The target is a PadR N-terminal domain-containing transcription regulator from Pseudomonadota, possibly just one domain of the protein.

Target sequence: MRPRESNRQGRHLASFALLLCAEAPAHGLALHRSINELLPEGLTVDAGNLYRLLREMEARGTLRSEWSTVGSGAARRVYQITPAGLDELAEWREDIARRRQAFDLFIQRYDALPVRNTRTLKESAR

The site spans helical residues Cys21, Ala22, Glu23, Pro83 and Leu86, strand residues Arg64, Gln80 and Ile81, and loop residues Ala24, Pro25 and Thr82. The binder is a nanobody, numbered sequentially along its chain.

Starting binder: QVQLQESGGGLVQPGGSLRLSCAASGTTFAGLQAGWYRQAPGKERELVASIYVLGITEYAESVEGRFTISRDNVKNTLYLQMNSLKPEDTAMYYCRDLIYDSWGQGTQVTVSS

Co-folded model of the target and the binder:
Amino acid sequence: MRPRESNRQGRHLASFALLLCAEAPAHGLALHRSINELLPEGLTVDAGNLYRLLREMEARGTLRSEWSTVGSGAARRVYQITPAGLDELAEWREDIARRRQAFDLFIQRYDALPVRNTRTLKESAR
Amino acid sequence: QVQLQESGGGLVQPGGSLRLSCAASGTTFAGLQAGWYRQAPGKERELVASIYVLGITEYAESVEGRFTISRDNVKNTLYLQMNSLKPEDTAMYYCRDLIYDSWGQGTQVTVSS
């Protein structure tokens, strides 16, 4: 297990939290559900890790929160994106775009490999 | 900085209608996440309606079905259509930019027979 894998997941977690809060304010439970729906199969986010990240994002000023009684039940802490959060989200968008371009190039170069020769040799040996 | 100016308040009879407007100006985005709040004399300011990206809206239970929040992104203007007005809707109405946490000065709505 690489020591940076949790750090990479944490970076992406922040980007999705910002994206979701840019669409609408949300309480932590709703964010947890929505983020897990966006993750690839076999990946889930621990609720405690998300809540810690949300507090960290509030402390650094990319999110703001307030108590709200709108809806059913008890008051819930609702997270709201800030102008600094919008700036960070835009930086995430550009970073993700660059990463997507690199992944596309990787696949393109893999598909150009002479893997066909390996498959042809295997079929011939049958 | 976002600057907000409400208009459209006034005196109306019960059952009547009013449309509030909030013009936004500034050097950055305004009205992306926005809401209307109201404060009756002696009460705390309360949320009335919010509008978010993609047209998602929220309403206080007391106004749902009677009030409609909307936005014109070209004019950078937020609206609150208030129908079937009741005396308990009497309040100072404020618009708020939720991202910049900026408030307008308010427009008075009075519902009285």
């Amino acid at each position: 297990m690489r020591p940076r894998e949790s750090n990479r997941q944490g970076r992406h977690l922040a980007s999705f939290a910002l994206l979701l809060c840019a669409e609408a304010p949300a309480h932590g439970l709703a964010l947890h559900r929505s983020i897990n729906e966006l993750l690839p199969e076999g990946l889930t986010v621990d609720a405690g890790n998300l809540y810690r990240l949300l507090r960290e994002m509030e402390a650094r000023g990319t999110l703001r929160s307030e108590w709200s009684t709108v809806g059913s039940g008890a008051a819930r802490r609702v997270y709201q994106i800030t102008p600094a959060g919008l700036d960070e989200l835009a930086e995430w968008r550009e970073d993700i775009a660059r990463r997507r371009q690199a992944f596309d190039l990787f696949i393109q170069r893999y598909d150009a490999l002479p893997v066909r020769n390996t498959r042809t040799l295997k079929e011939s040996a049958r | 900085q976002v600057q907000l100016q409400e208009s459209g308040g006034g005196l109306v009879q019960p059952g009547g209608s009013l449309r509030l407007s909030c013009a936004a100006s500034g050097t950055t985005f305004a009205g992306l996440q926005a809401g209307w709040y109201r404060q009756a004399p002696g009460k705390e300011r309360e949320l009335v309606a919010s509008i978010y990206v993609l047209g998602i809206t929220e309403y206080a239970e007391s106004v749902e079905g009677r009030f409609t929040i909307s936005r014109d992104n070209v004019k950078n203007t937020l609206y609150l259509q208030m129908n079937s007005l009741k005396p308990e809707d009497t309040a100072m109405y404020y618009c708020r930019d939720l991202i910049y946490d900026s408030w307008g000065q308010g427009t008075q709505v009075t519902v009285s027979s």

All structures and effects described here come from computed predictions, not measurements. Each trial makes replacements in the binder, starting from the best design so far.

## Trial 1

Tyr100 in CDR3 rests against target Pro83. What is the call on p.Tyr100Ile: keep, cut or indifferent?

Result: Cut; predicted binding worsens greatly. The variant cannot be placed reliably on the target. A flat aromatic ring probably covers proline better than a branched chain does.

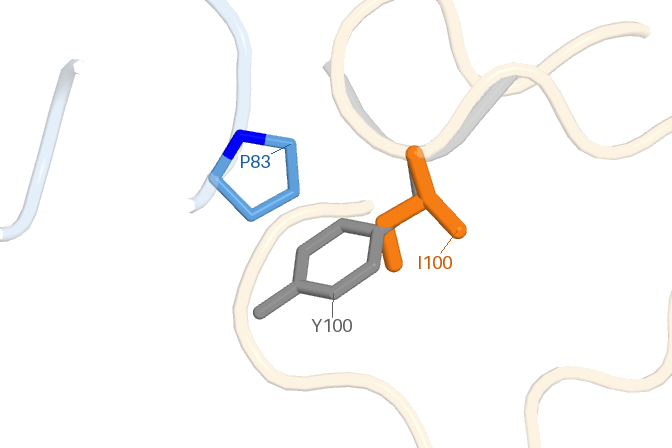
p.Tyr100Ile beside target Pro83, with the old side chain gray, the new one orange and target residues blue. Throughout, dashed lines are the polar contacts of just the one model drawn; the text goes by what most predictions agree on, which may be fewer bonds.

## Trial 2

Leu54 in CDR2 has no lasting target contact. What is the net effect of p.Leu54Gly?

Result: Essentially no net effect on predicted binding, so the starting design stays. Glycine makes no steady contact either, suggesting this side chain is dispensable.

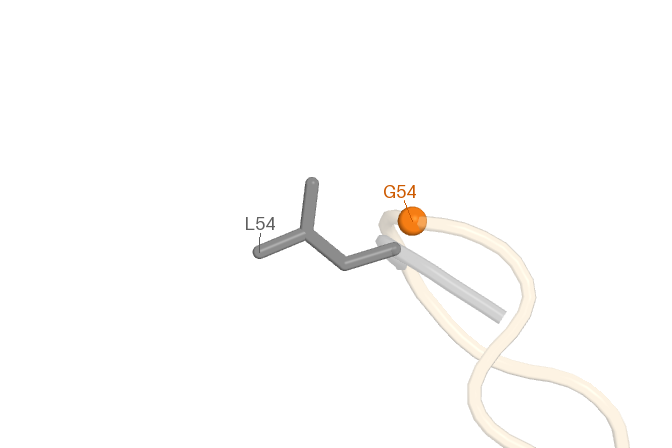
p.Leu54Gly, with no target residue near enough to draw.

## Trial 3

Leu54 and Ile56 in CDR2 lack steady contacts, while Asp101 in CDR3 lies against target Arg64. Does p.Leu54Gly/p.Ile56Arg/p.Asp101Glu tighten or loosen binding?

Result: Tightened, by the prediction, and all three replacements carry forward. Gly54 remains free, Arg56 grazes target Ala24 and Pro25, and Glu101 adds a salt bridge to target Arg64. Binder Leu98 gains a backbone hydrogen bond with target Gln80, and binder Tyr100 reaches target Leu86. Binder Arg96 loses both its salt bridge to target Glu66 and its like-charge proximity to Arg64. Glutamate's longer reach may help, but its contribution is not isolated.

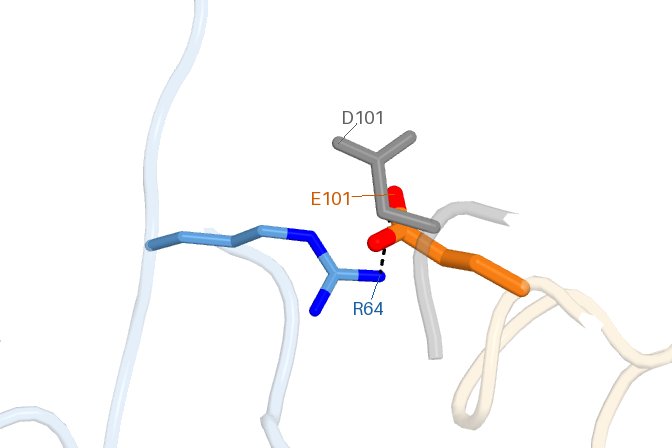
p.Asp101Glu beside target Arg64.

## Trial 4

Gln33 in CDR1 hydrogen-bonds to target Gln80 and the backbone of Cys21 and Ala22, and touches Ala24 and Pro25. Will p.Gln33Asn engage the target more strongly?

Result: No, far less strongly in the model. Only the bond to Ala22 survives. Asparagine keeps the amide but is one carbon shorter, probably too short to span these partners.

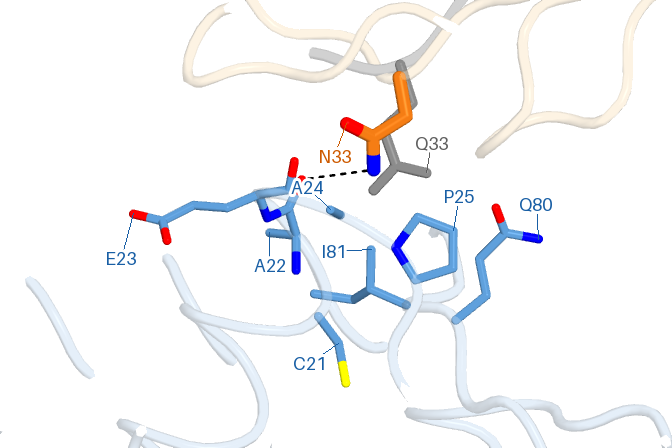
p.Gln33Asn with target Cys21 to Pro25, Gln80 and Ile81.

## Trial 5

Ile99 in CDR3 nestles against target Ile81, Thr82, Pro83 and Leu86, with a backbone hydrogen bond to Arg64. Tyr100 covers target Pro83 and Leu86, and Gln33 makes its hydrogen bonds. Can I order p.Gln33Asn/p.Ile99Leu/p.Tyr100Trp without worrying about losing binding?

Result: No, predicted binding drops sharply, and no dependable binding arrangement emerges. Asn33 is already costly alone, so this says little about the other two.

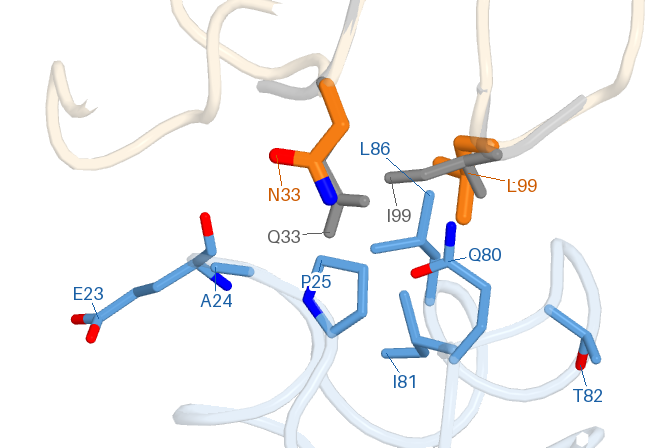
p.Ile99Leu and p.Gln33Asn overlaid on the earlier pose, near target Glu23 to Pro25, Gln80 to Thr82 and Leu86.

## Trial 6

Ile99 fills the patch formed by target Ile81, Thr82, Pro83 and Leu86. Keep, cut or indifferent for p.Ile99Leu alone?

Result: Cut; computed binding is much worse, and the binder's placement becomes uncertain. Leucine has the same size but branches farther from the backbone, so shape seems to matter beyond hydrophobicity.

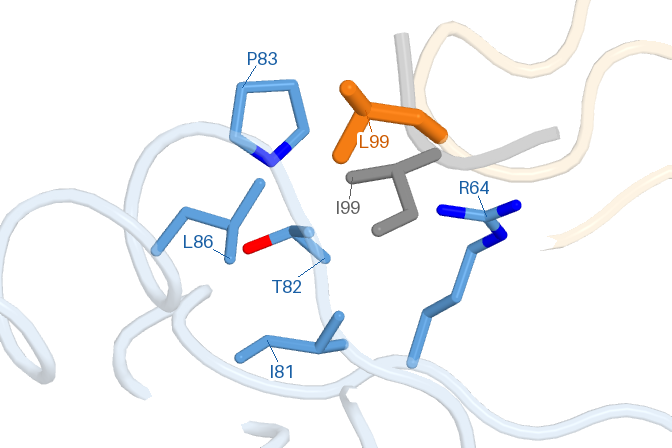
p.Ile99Leu with target Arg64, Ile81, Thr82, Pro83 and Leu86.

## Trial 7

Ile99 still occupies that patch, beside target Arg64. What is the net effect of p.Ile99Phe?

Result: A large net loss in predicted binding, with no trustworthy pose. The bulkier, rigid ring probably fits poorly on a surface that suits isoleucine.

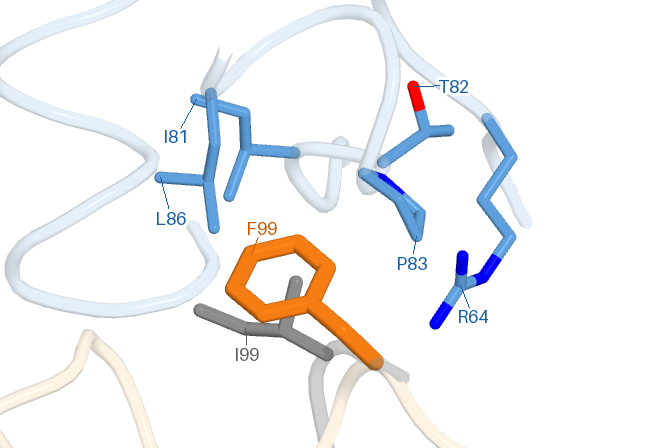
p.Ile99Phe overlaid on the earlier pose, near target Arg64, Ile81 to Pro83 and Leu86.

## Trial 8

In CDR2, Tyr52 lies against target Ala24 and Pro25, which Arg56 only brushes. Tyr100 covers target Pro83 and Leu86. With p.Tyr52Arg/p.Arg56Ser/p.Tyr100Lys, is binding tightened or loosened?

Result: Greatly loosened, by the prediction, and the complex is poorly defined. Trading two rings for charged chains at nonpolar surfaces is a plausible cause, though the replacements cannot be separated.

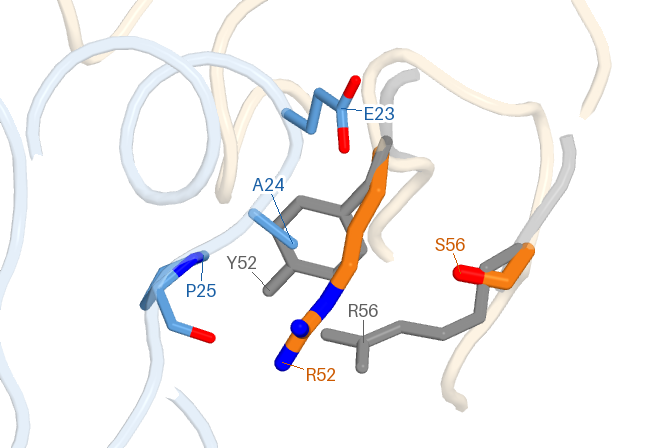
p.Tyr52Arg and p.Arg56Ser overlaid on the earlier pose, near target Glu23, Ala24 and Pro25.

## Trial 9

Leu98 in CDR3 makes backbone hydrogen bonds with target Arg64 and Gln80, while Ile99 and Tyr100 cover target Pro83 and Leu86. Will p.Leu98Val/p.Ile99Lys/p.Tyr100Arg engage the target more strongly?

Result: No, predicted engagement is far weaker, with no convincing placement. Two positive charges on a largely nonpolar patch near target Arg64 may be responsible; valine's share is unknown.

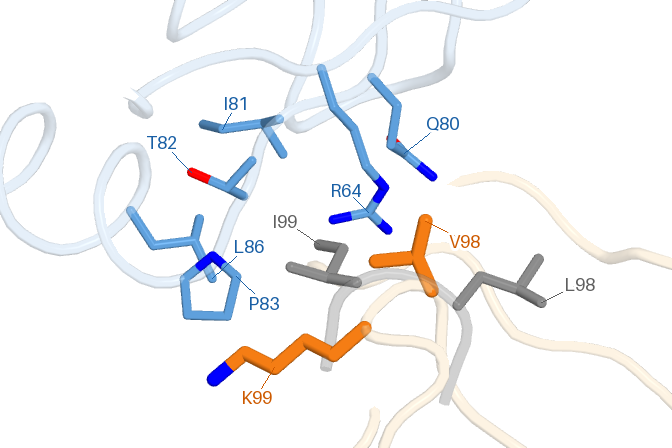
p.Ile99Lys and p.Leu98Val overlaid on the earlier pose, near target Arg64, Gln80 to Pro83 and Leu86.

## Trial 10

Arg56 only skims target Ala24 and Pro25. Can I order p.Arg56Trp without worrying about losing binding?

Result: Yes, binding is predicted to improve, and this becomes the best design so far. Trp56 settles against target Ala24, and binder Leu32 gains contact with target Ala22. A broad ring likely covers alanine's methyl group better than a flexible, charged chain does.

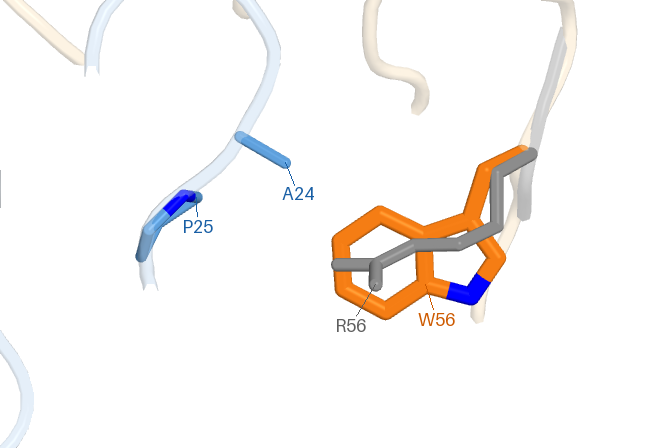
p.Arg56Trp beside target Ala24 and Pro25.

## Trial 11

Leu32 in CDR1 touches target Ala22, Tyr52 rests on target Ala24 and Pro25, and Leu98 has a backbone hydrogen bond with target Arg64. What is the call on p.Leu32Ile/p.Tyr52Leu/p.Leu98Tyr: keep, cut or indifferent?

Result: Cut; modelled binding worsens greatly, leaving no reliable pose. All three CDRs change shape at once, so no single replacement can be blamed.

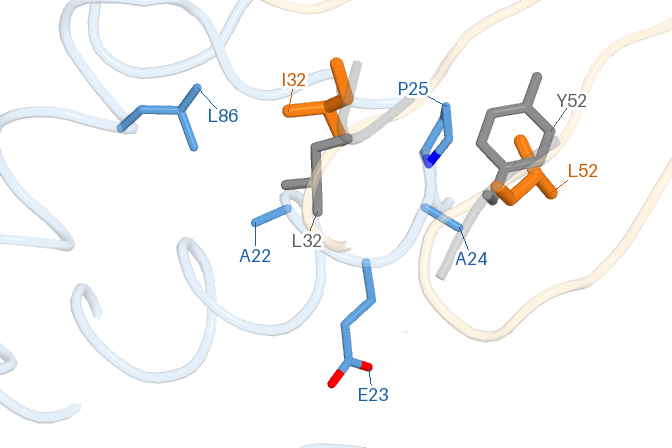
p.Tyr52Leu and p.Leu32Ile overlaid on the earlier pose, near target Ala22 to Pro25 and Leu86.

## Trial 12

Gln33 hydrogen-bonds to target Gln80 and the backbone of Cys21 and Ala22. What is the net effect of p.Gln33His?

Result: A large net loss in predicted binding. His33 keeps only the Cys21 bond, although it touches target Ala22 through Pro25. Binder Gly54 and Trp56 gain contacts with target Glu23, while binder Phe29 and Leu32 lose target Leu86 and Ala22, respectively. The new contacts apparently cannot make up for glutamine's hydrogen bonds and the lost CDR1 packing.

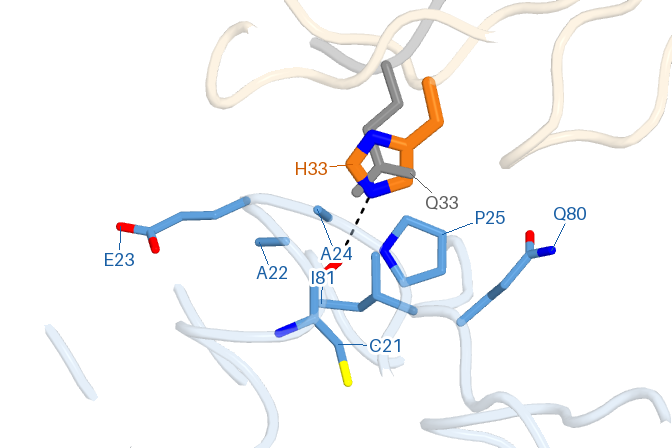
p.Gln33His with target Cys21 to Pro25, Gln80 and Ile81.

## Trial 13

Tyr52 leans on target Ala24 and Pro25. Does p.Tyr52Phe tighten or loosen binding?

Result: Much loosened, according to the model, which cannot settle on a placement. Only a hydroxyl is removed, and no hydrogen bond from it to the target is seen, so the contacts do not explain the loss.

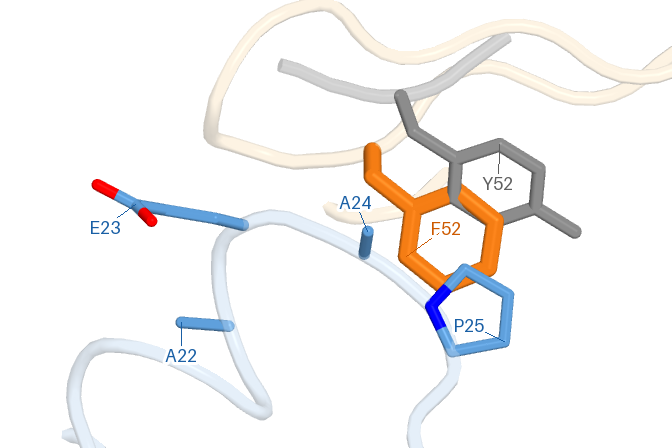
p.Tyr52Phe beside target Ala22 to Pro25.

## Trial 14

In CDR1, Phe29 touches target Leu86 and Ala30 has no steady contact. Glu101 forms a salt bridge with target Arg64. Will p.Phe29Ser/p.Ala30Gly/p.Glu101Gly engage the target more strongly?

Result: No, far less strongly as predicted, and the pose is uncertain. Losing a ring and a charge pair could both contribute, as could loop flexibility from the glycines.

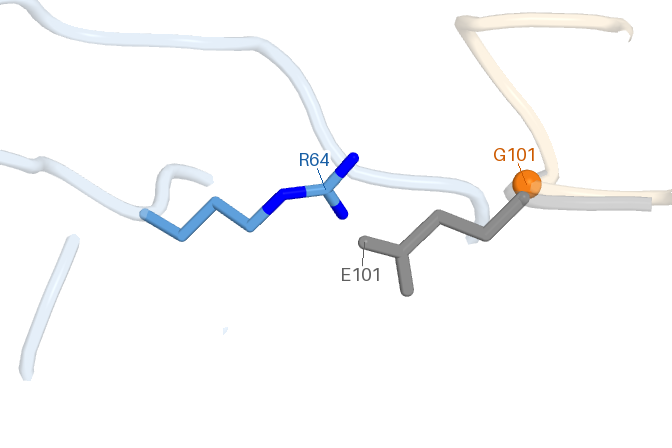
p.Glu101Gly overlaid on the earlier pose, near target Arg64.

## Trial 15

Phe29 meets target Leu86, Gln33 bonds to target Cys21, Ala22 and Gln80, and Tyr52 covers target Ala24 and Pro25. Can I order p.Phe29Met/p.Gln33Lys/p.Tyr52Phe without worrying about losing binding?

Result: No, expected binding falls steeply, with no dependable arrangement. Phe52 is costly alone, and lysine cannot both donate and accept hydrogen bonds as glutamine does. Methionine's effect remains unknown.

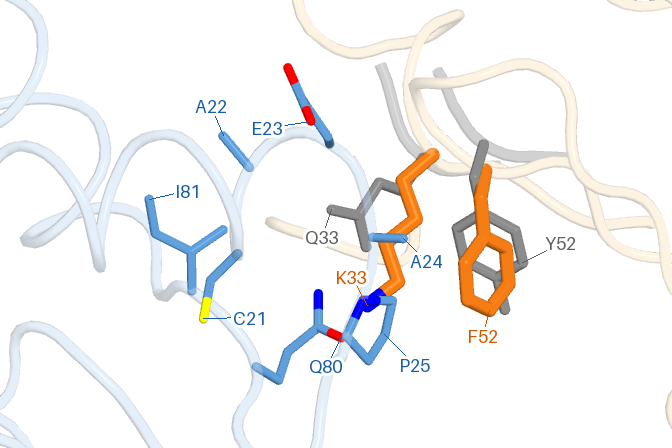
p.Gln33Lys and p.Tyr52Phe overlaid on the earlier pose, near target Cys21 to Pro25, Gln80 and Ile81.

## Trial 16

Phe29 touches target Leu86, Trp56 covers target Ala24, and Ile99 fills the patch around target Pro83. Keep, cut or indifferent for p.Phe29Ser/p.Trp56Ile/p.Ile99Leu?

Result: Cut; predicted binding is far worse. Ser29 just grazes target Leu86, and Ile56 brushes target Glu23 and Ala24. Leu99 retains isoleucine's contacts here, despite faring badly alone. Binder Val53 reaches target Leu86 and binder Gly54 bonds to target Ala22, but Leu32 loses its contact and Gln33 its bonds to the target backbone. Removing two rings may shift the binder, though the cause is not isolated.

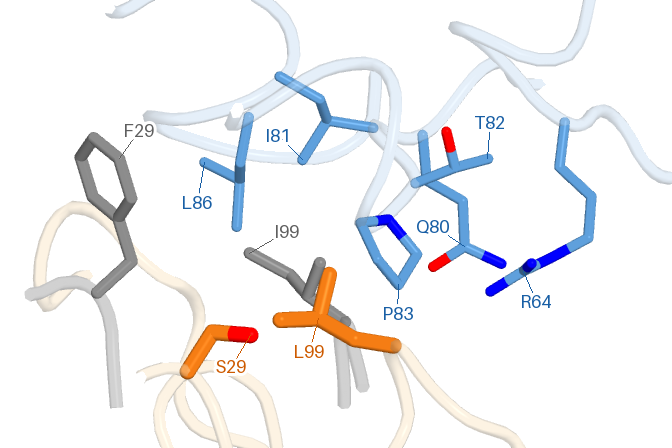
p.Ile99Leu and p.Phe29Ser with target Arg64, Gln80 to Pro83 and Leu86.

## What the target wants

The overall best comes from trial 10 and carries p.Leu54Gly/p.Ile56Trp/p.Asp101Glu relative to the start. Its predicted binding is far better, and its interface is modelled with moderate confidence.

Final binder: QVQLQESGGGLVQPGGSLRLSCAASGTTFAGLQAGWYRQAPGKERELVASIYVGGWTEYAESVEGRFTISRDNVKNTLYLQMNSLKPEDTAMYYCRDLIYESWGQGTQVTVSS

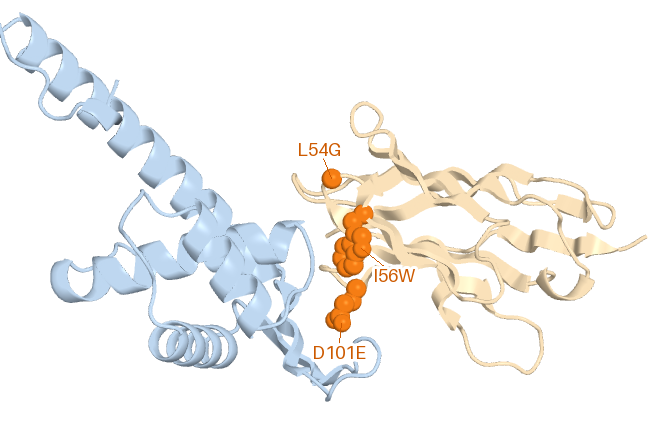
The final complex, with the target pale blue, the binder pale orange and side chains that differ from the start as orange spheres.

Around target Cys21 to Pro25, the predictions favor binder Gln33, whose amide reaches both the backbone and Gln80, with Tyr52 and Trp56 covering the nonpolar loop. Binder Leu32 touches target Ala22, and Val53 pairs backbones with target Glu23. Position 54 needs no side chain.

Around target Ile81 to Leu86, they favor the branched Ile99 and aromatic Tyr100, with Phe29 alongside. Target Arg64 is held by backbone hydrogen bonds involving binder positions 98 and 99 and a salt bridge from Glu101, although that glutamate is never tested alone.

The predictions argue against even conservative replacements at positions 33, 52 and 99, against isoleucine at 100 and, on evidence from combinations only, against positive charges at these four positions.